# Fitting a minibinder to a charged, helical site

A protein surface rich in arginine, lysine, glutamate and glutamine poses a chemical problem. These side chains are comfortable in water, so a binder that covers them must replace their hydrogen bonds or lie along their carbon stems and leave the tips exposed. The site here, on a recombinase family protein from Streptomyces, mixes such residues with a few leucines, valines and threonines.

All structures and binding outcomes below are computed predictions, and none has been measured.

The target sequence, possibly one domain of the protein: MHSAVQNWMDRDNAACAWNSWYSGGEGQRVTADPHRRLMYLRQNMLNEATHALRRNGRTPQVALYVCTRSSASDAEEQFALLRAVAVRRAMRVGAEFTDGHGPSAVEQRTGLLKALTQVRQGFVDGILCPDFSHISPHLDEYERVLRTQRRWFVALGLPETTAGL

The starting minibinder: PRPPGVPLTPEEEARKMAILDAFVAAADRELAEMTEAGASDDELVENWRLVLIGYIALDKWLNSQ

Predicted complex (target, then binder):
Amino acid sequence: MHSAVQNWMDRDNAACAWNSWYSGGEGQRVTADPHRRLMYLRQNMLNEATHALRRNGRTPQVALYVCTRSSASDAEEQFALLRAVAVRRAMRVGAEFTDGHGPSAVEQRTGLLKALTQVRQGFVDGILCPDFSHISPHLDEYERVLRTQRRWFVALGLPETTAGL
Amino acid sequence: PRPPGVPLTPEEEARKMAILDAFVAAADRELAEMTEAGASDDELVENWRLVLIGYIALDKWLNSQ
């Protein structure tokens, strides 16, 4: 039978694990690898946000975002993929945004800024991309995008692996 | 000023994140004010661009302190 002290400690450990991700947590490992660190950050933000929404009887809504090397049919093919992913994950698509001509600095990508503004205004709960490089291939920029808002998420259409993708 | 290449201590990192969180909170209040004032979608997108520029600059400056 657990004591009140043990229950308090277990609750505090669960509440603090996310903030101490370098030192470990539920299903996490201490890691120096910045890509793996950001995989865990994104996944925990996604899990926390979608869990809260669904517990309150709400379906998560997403803006779709694709950054392509060309501006045309490549984006539509990827949007079709992401719509199928959204259905499989019980997410509703609100709007779709794209940037062409490959990744540029995040503050110069009008499509990304529009998607993020939809989140800030509360029209969607998060964004859905094919993989993290659509937000930024530069991990410091990717981390800044993840951290510039609270209580939101980034979902990815392609699996992330512990092998560095 | 911090010498190049010296990582932040956990206490310094916690203070940096608190400052960045306050910056984001102020930006969220500004968004709410702009929305209430009837700002256009283009104005809100431009505001977010300026917020990201400011966040990037602040983050870099705090890393150098």

The binder has 65 residues and meets the target with two helices. Every swap is in the binder, and every residue numbered above 100 is the target's. Each trial edits the best design so far, the incumbent, and is compared with it.

## Trial 1: Positions 45 and 49

What does swapping valine 45 to glutamate and arginine 49 to histidine do to binding? On the binder's second helix, Val45 rests against the target's Leu113, Lys114 and Thr117, and Arg49 against Glu107 and Leu113.

The pair greatly impairs predicted binding. No reliable pose emerges, and the effects of the two swaps cannot be separated.

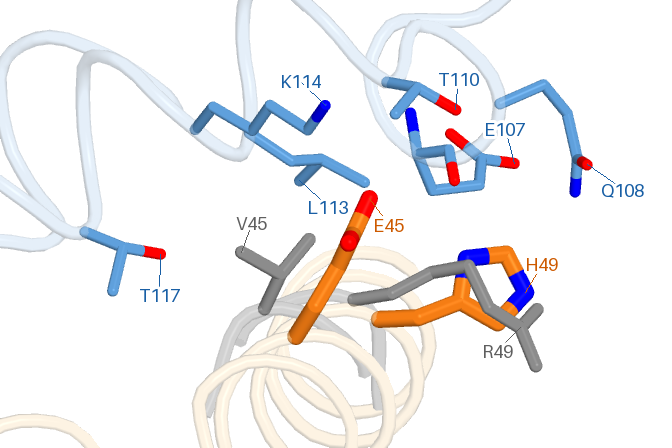
Valine 45 to glutamate and arginine 49 to histidine, overlaid on the incumbent's pose near Glu107 and Leu113, with old side chains gray, new ones orange and target residues blue. The close-ups each come from a single predicted structure, whose polar contacts are dashed; the text follows the consensus of the predictions, so the two can differ.

## Trial 2: Position 52

Would you expect leucine 52 to alanine to destabilise the complex? This second-helix leucine touches the target's Glu107 and Thr148.

Yes, the complex is predicted to be severely destabilised, and its arrangement becomes uncertain. Alanine's methyl group is probably too small for the space that leucine fills.

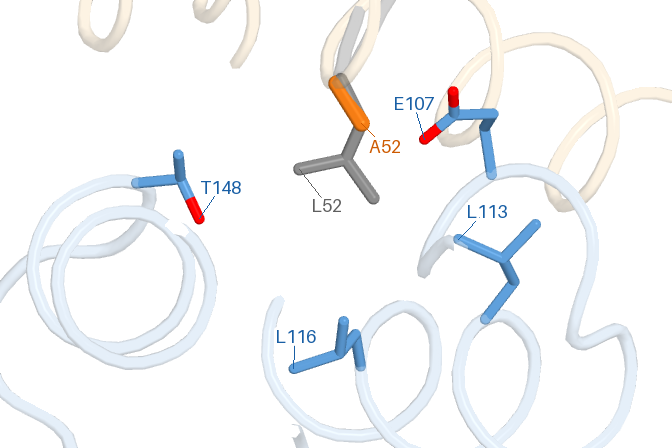
Leucine 52 to alanine, with the target's Glu107, Leu116 and Thr148.

## Trial 3: Positions 48 and 49

Is the interaction likely to be reinforced by tryptophan 48 to isoleucine with arginine 49 to glutamate? Trp48 spreads across the target's Leu113, Leu116, Arg120, Thr148 and Gln149, while Arg49 lies along Glu107 and Leu113.

No, the modelled interaction is badly undermined, with no dependable pose. A glutamate near Glu107 could be repelled, but this trial isolates neither swap.

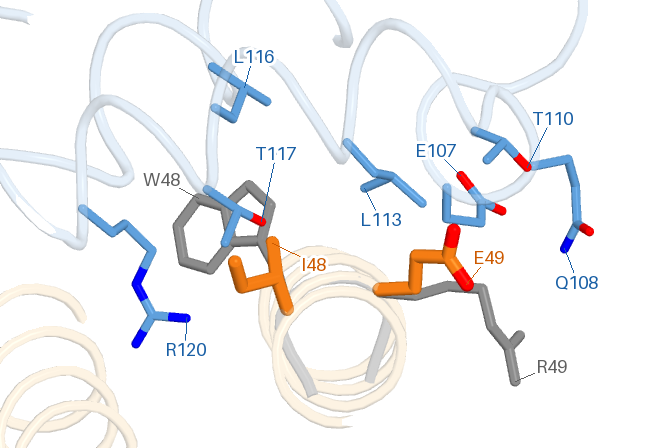
Tryptophan 48 to isoleucine and arginine 49 to glutamate, overlaid on the incumbent's pose near the target's Glu107, Leu113 and Arg120.

## Trial 4: Position 45

What consequence does valine 45 to leucine have for binding? The valine nestles against Leu113, Lys114 and Thr117 on a target helix.

Predicted binding becomes weaker. Leucine still touches Leu113 and Lys114 but loses Thr117, suggesting that a compact side chain, branched close to the backbone, fits better here.

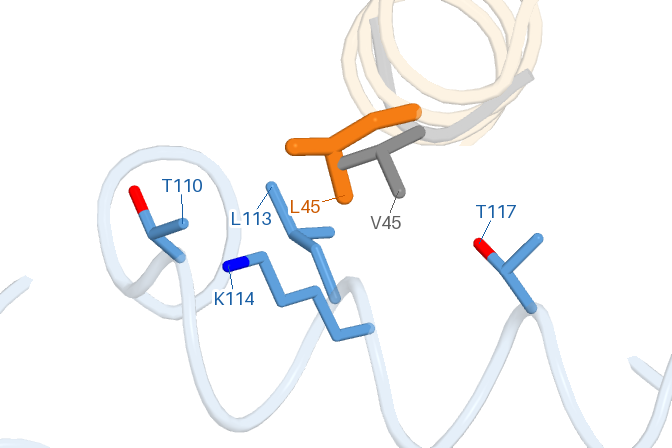
Valine 45 to leucine, with the target's Leu113, Lys114 and Thr117.

## Trial 5: Position 31

Does leucine 31 to methionine sacrifice binding strength? Leu31, on the binder's first helix, leans on the target's Arg120.

No, computed strength is roughly preserved. Methionine keeps that contact, plausibly because either nonpolar chain can lie along arginine's stem. Without a clear gain, the starting design remains the incumbent.

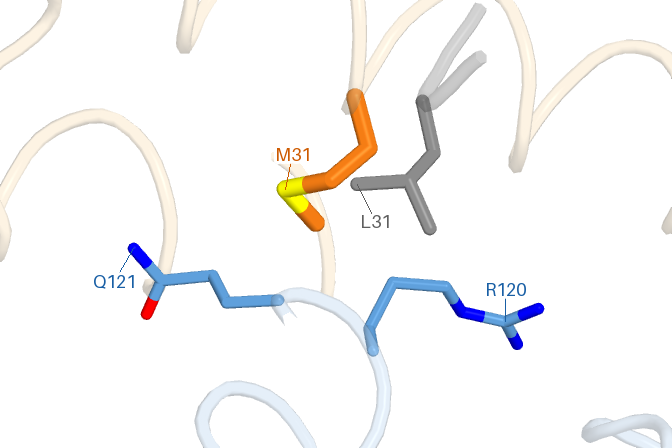
Leucine 31 to methionine, with the target's Arg120 and Gln121.

## Trial 6: Position 35

What does threonine 35 to methionine do to binding? Thr35 sits a turn beyond Leu31 and has no consistent contact with the target.

It enhances predicted binding, and the variant becomes the incumbent. Met35 lies against the target's Gln121, so its longer, flexible side chain appears to span a gap that threonine cannot.

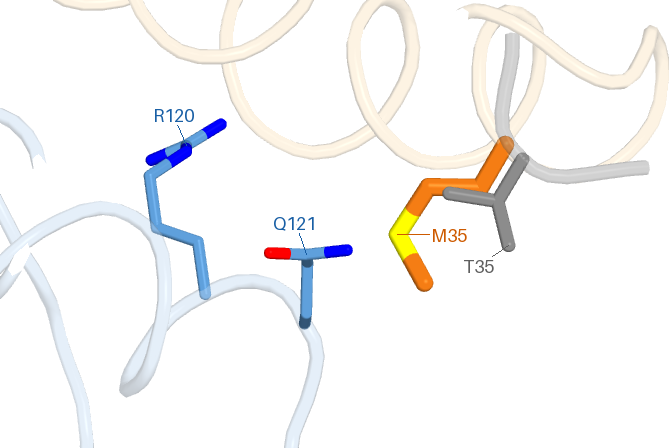
Threonine 35 to methionine, with the target's Arg120 and Gln121.

## Trial 7: Position 31

Would you expect leucine 31 to tyrosine to destabilise the complex? The leucine's partner on the target is still Arg120.

Yes, the modelled complex is less stable. Tyrosine touches Gln121 as well as Arg120, so the contacts alone do not explain the loss. Since methionine is tolerated, the rigid ring may be the awkward feature.

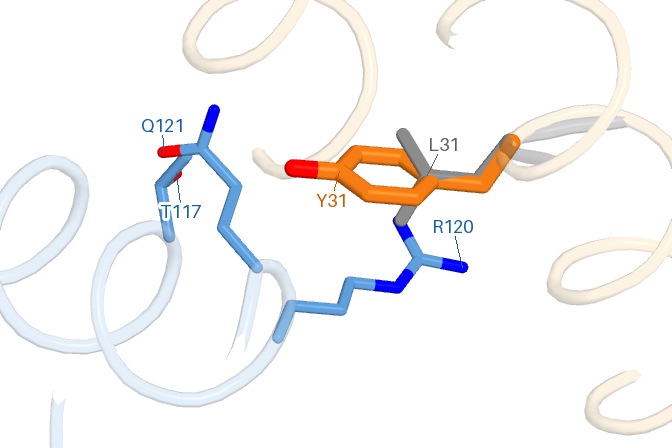
Leucine 31 to tyrosine near the target's Arg120 and Gln121, with the incumbent overlaid on the new pose.

## Trial 8: Positions 49 and 56

Is the interaction likely to be reinforced by arginine 49 to asparagine with isoleucine 56 to tyrosine? Arg49 meets the target's Glu107 and Leu113, and Ile56, two turns along, meets Arg144.

No, it is predicted to be heavily undermined. The binder cannot be placed with confidence, and either swap, or both, could be responsible.

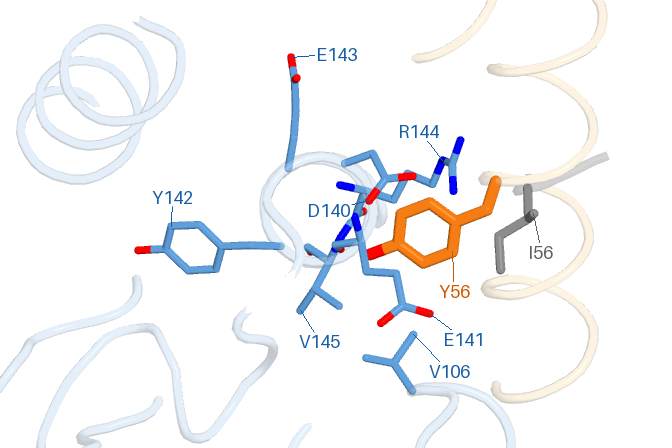
Isoleucine 56 to tyrosine, overlaid on the incumbent's pose near the target's Glu141, Arg144 and Val145.

## Trial 9: Position 49

What consequence does arginine 49 to tyrosine have for binding? The arginine borders both the target's acidic Glu107 and its nonpolar Leu113.

Computed binding becomes much weaker, leaving no trustworthy pose. Size alone seems insufficient: tyrosine is large but lacks the flexible stem and positive tip that would suit this mixed patch.

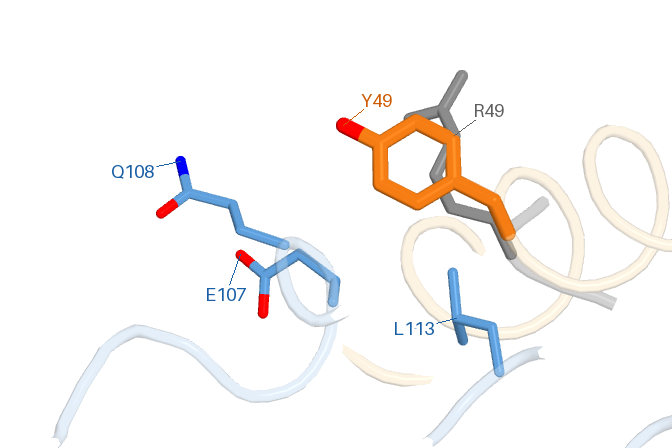
Arginine 49 to tyrosine, with the target's Glu107, Gln108 and Leu113.

## Trial 10: Position 52

Does leucine 52 to glycine sacrifice binding strength? In this incumbent, Leu52 rests on Thr148 in a target loop.

Yes, predicted strength falls sharply, and the pose is unresolved. As with alanine, lost nonpolar bulk is a likely cause, and glycine may also loosen the helix.

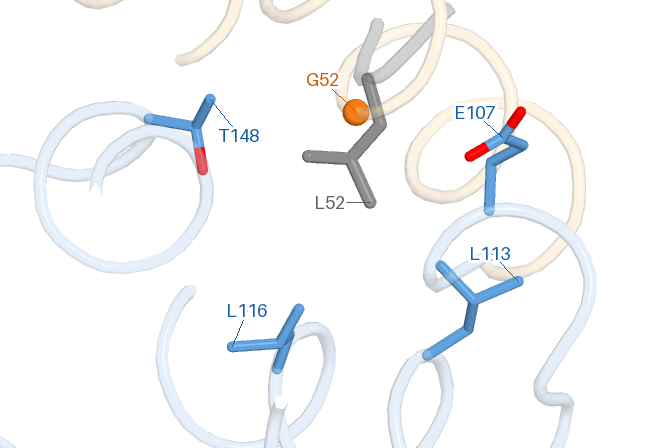
Leucine 52 to glycine, overlaid on the incumbent's pose near the target's Leu113, Leu116 and Thr148.

## Trial 11: Position 28

What does aspartate 28 to glutamine do to binding? From the first helix, Asp28 forms a salt bridge with the target's Arg120.

It impairs predicted binding. The pose shifts, and glutamine makes a hydrogen bond to Arg120 instead. In this incumbent, a neutral amide probably does not make up for the lost attraction between charges.

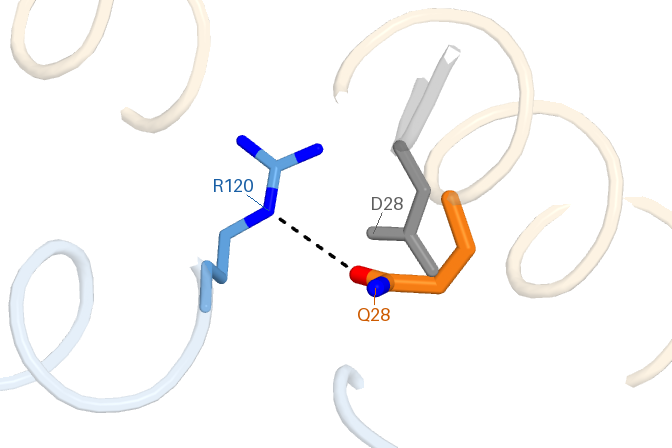
Aspartate 28 to glutamine, with the target's Arg120.

## Trial 12: Position 49

Would you expect arginine 49 to asparagine, on its own, to destabilise the complex? Arginine's contacts are again the target's Glu107 and Leu113.

Yes, the complex is predicted to be far less stable, with no convincing pose. Asparagine presumably lacks the necessary reach or charge. This swap could account for trial 8 by itself, leaving the effect of Tyr56 unknown.

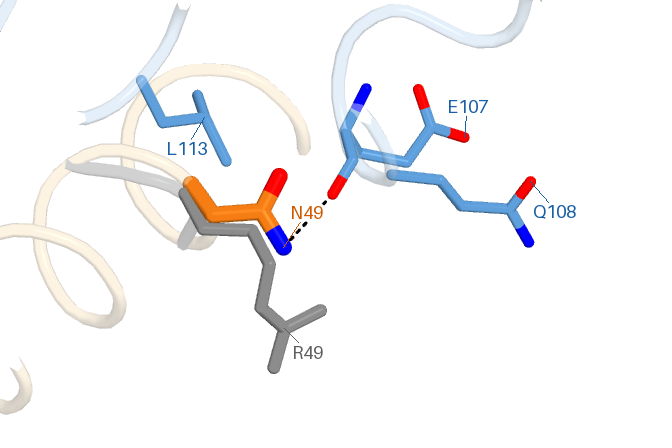
Arginine 49 to asparagine, with the target's Glu107, Gln108 and Leu113.

## Trial 13: Positions 14 and 55

Is the interaction likely to be reinforced by alanine 14 to valine with tyrosine 55 to alanine? Ala14, on the first helix, makes no lasting target contact. Tyr55, on the second, lies against Arg144 and Thr148.

Yes, the modelled interaction is reinforced, and both swaps are carried forward. Val14 stays out of steady contact, and Ala55 only grazes Arg144.

The pose shifts, however. Met35 reaches Arg120, Asp41 hydrogen-bonds to Gln121 and Leu44 meets Thr117, while Ala27 and Leu31 let go of Arg120 and Leu52 leaves Thr148. Removing the ring may let the binder settle differently, but neither swap can be credited alone.

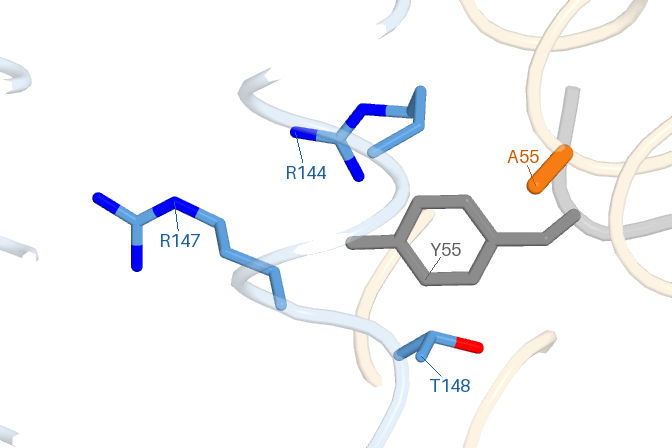
Tyrosine 55 to alanine, with the target's Arg144, Arg147 and Thr148.

## Trial 14: Position 27

What consequence does alanine 27 to glycine have for binding? In the new incumbent, this first-helix alanine has no regular contact with the target.

Predicted binding becomes weaker. Glycine makes no steady contact either, and neighbouring Asp28 gains one with Arg120, so the contacts offer no explanation. Glycine's flexibility may make the helix less stable.

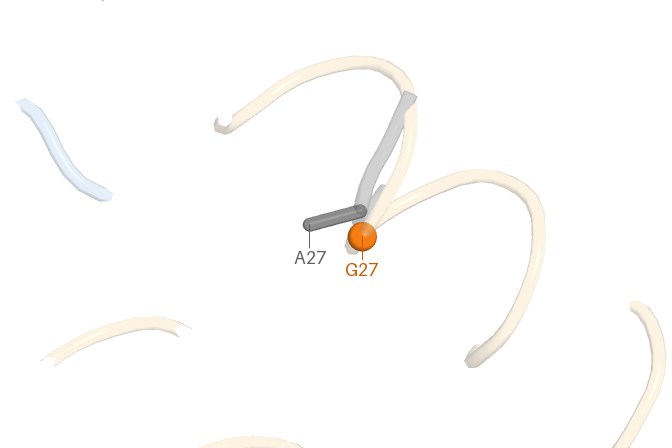
Alanine 27 to glycine, with no target residue near enough to show.

## Trial 15: Position 48

Does tryptophan 48 to threonine sacrifice binding strength? The tryptophan now covers the target's Leu116, Arg120, Thr148 and Gln149.

No, computed strength improves, giving a new incumbent. Threonine stays against Leu116 and Arg120 and adds hydrogen bonds to Thr117 and Arg120. Arg120 also regains its contact with Leu31 and its hydrogen bonds to Asn47 and the Ala27 backbone, while the contacts gained in trial 13 disappear.

A small side chain with a hydroxyl seems to serve these polar neighbours better than a broad ring.

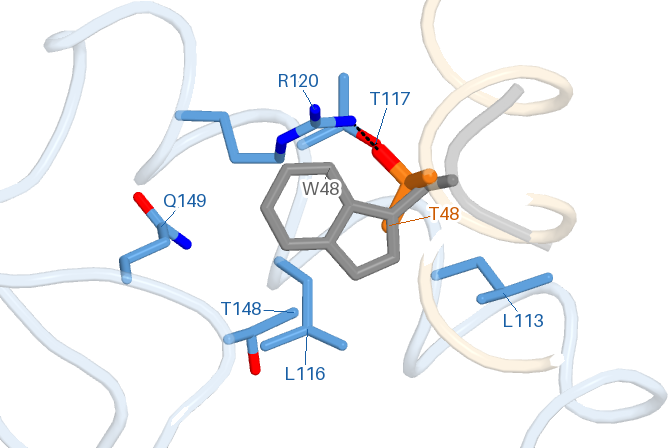
Tryptophan 48 to threonine, with the target's Leu116, Thr117 and Arg120.

## Trial 16: Position 56

What does isoleucine 56 to glutamate do to binding? The isoleucine sits against the target's Arg144.

It leaves predicted binding about the same, so Ile56 stays. Glutamate keeps the contact and adds a salt bridge to Arg144, but also comes close to the negative Glu107, and attraction and repulsion may cancel. Elsewhere, Val24 gains Arg150, while Leu52 loses Val145 and Asp59 loses Arg144.

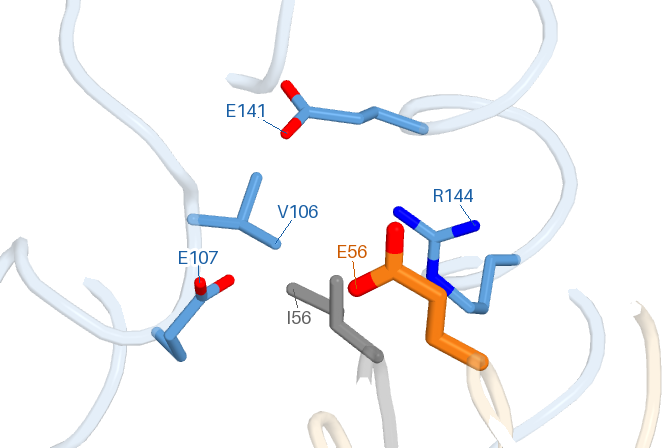
Isoleucine 56 to glutamate, with the target's Glu107, Glu141 and Arg144.

## Trial 17: Position 44

Would you expect leucine 44 to tyrosine to destabilise the complex? Leu44, early in the second helix, touches the target's Gln121.

No, modelled stability hardly changes, and the incumbent stands. Tyrosine also touches Gln121, suggesting that there is room for a ring but little to gain from it.

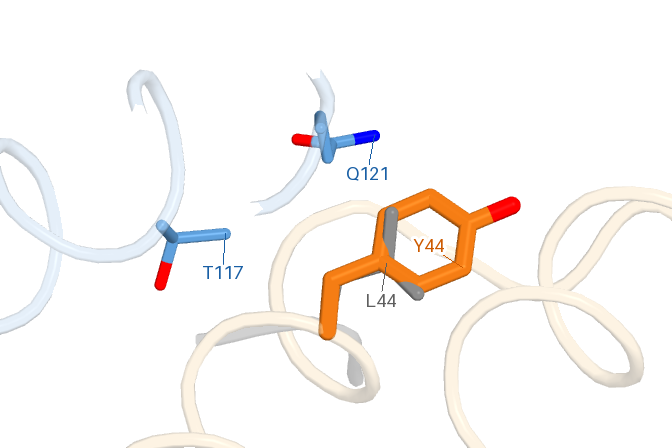
Leucine 44 to tyrosine, with the target's Thr117 and Gln121.

## Trial 18: Positions 28 and 45

Is the interaction likely to be reinforced by aspartate 28 to glutamine with valine 45 to threonine? Asp28 now only brushes the target's Arg120, while Val45 still meets Leu113, Lys114 and Thr117.

No, it is predicted to stay much as it is, and neither swap is kept. Gln28 lies against Arg120 and hydrogen-bonds to it, including to its backbone. Thr45 retains only Leu113, and Leu52 trades Thr148 for Arg144. Unlike in trial 11, there is no salt bridge to lose, so a gain at position 28 may offset a loss at 45.

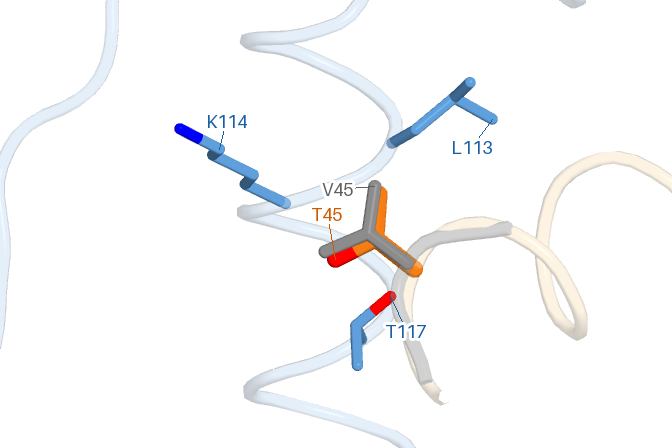
Valine 45 to threonine, with the target's Leu113, Lys114 and Thr117.

## The best design and what the target favors

The incumbent from trial 15 is the best overall, with a confidently modelled interface and far better predicted binding than the start. It carries alanine 14 to valine, threonine 35 to methionine, tryptophan 48 to threonine and tyrosine 55 to alanine.

Its sequence: PRPPGVPLTPEEEVRKMAILDAFVAAADRELAEMMEAGASDDELVENTRLVLIGAIALDKWLNSQ

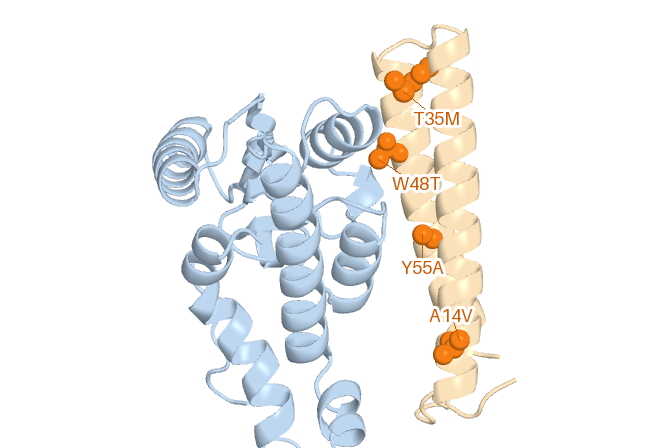
The final complex, with the target pale blue, the binder pale orange and side chains that differ from the start as orange spheres.

The predictions favor a binder that surrounds the target's Arg120 with both hydrogen bonds and nonpolar contact. Thr48, Asn47 and the Ala27 backbone supply the bonds, while leucine or methionine at position 31 lies alongside. A long methionine at 35 extends the interface to Gln121, where position 44 accepts leucine or tyrosine.

Along the second helix, they favor a compact valine at 45, arginine at 49 beside Glu107 and Leu113, and leucine's bulk at 52 against Val145 and Thr148. Position 56 accepts isoleucine or glutamate, and alanine at 55 is favored at least in company with Val14. Met17, Val24, Ile53 and Asp59 also touch the target but, like Asn47, are never varied.

The largest predicted losses come with replacing Arg49 or shrinking Leu52. The predictions also argue against leucine at 45, tyrosine at 31, glycine at 27, and removing the charge at 28 while it forms a salt bridge with Arg120.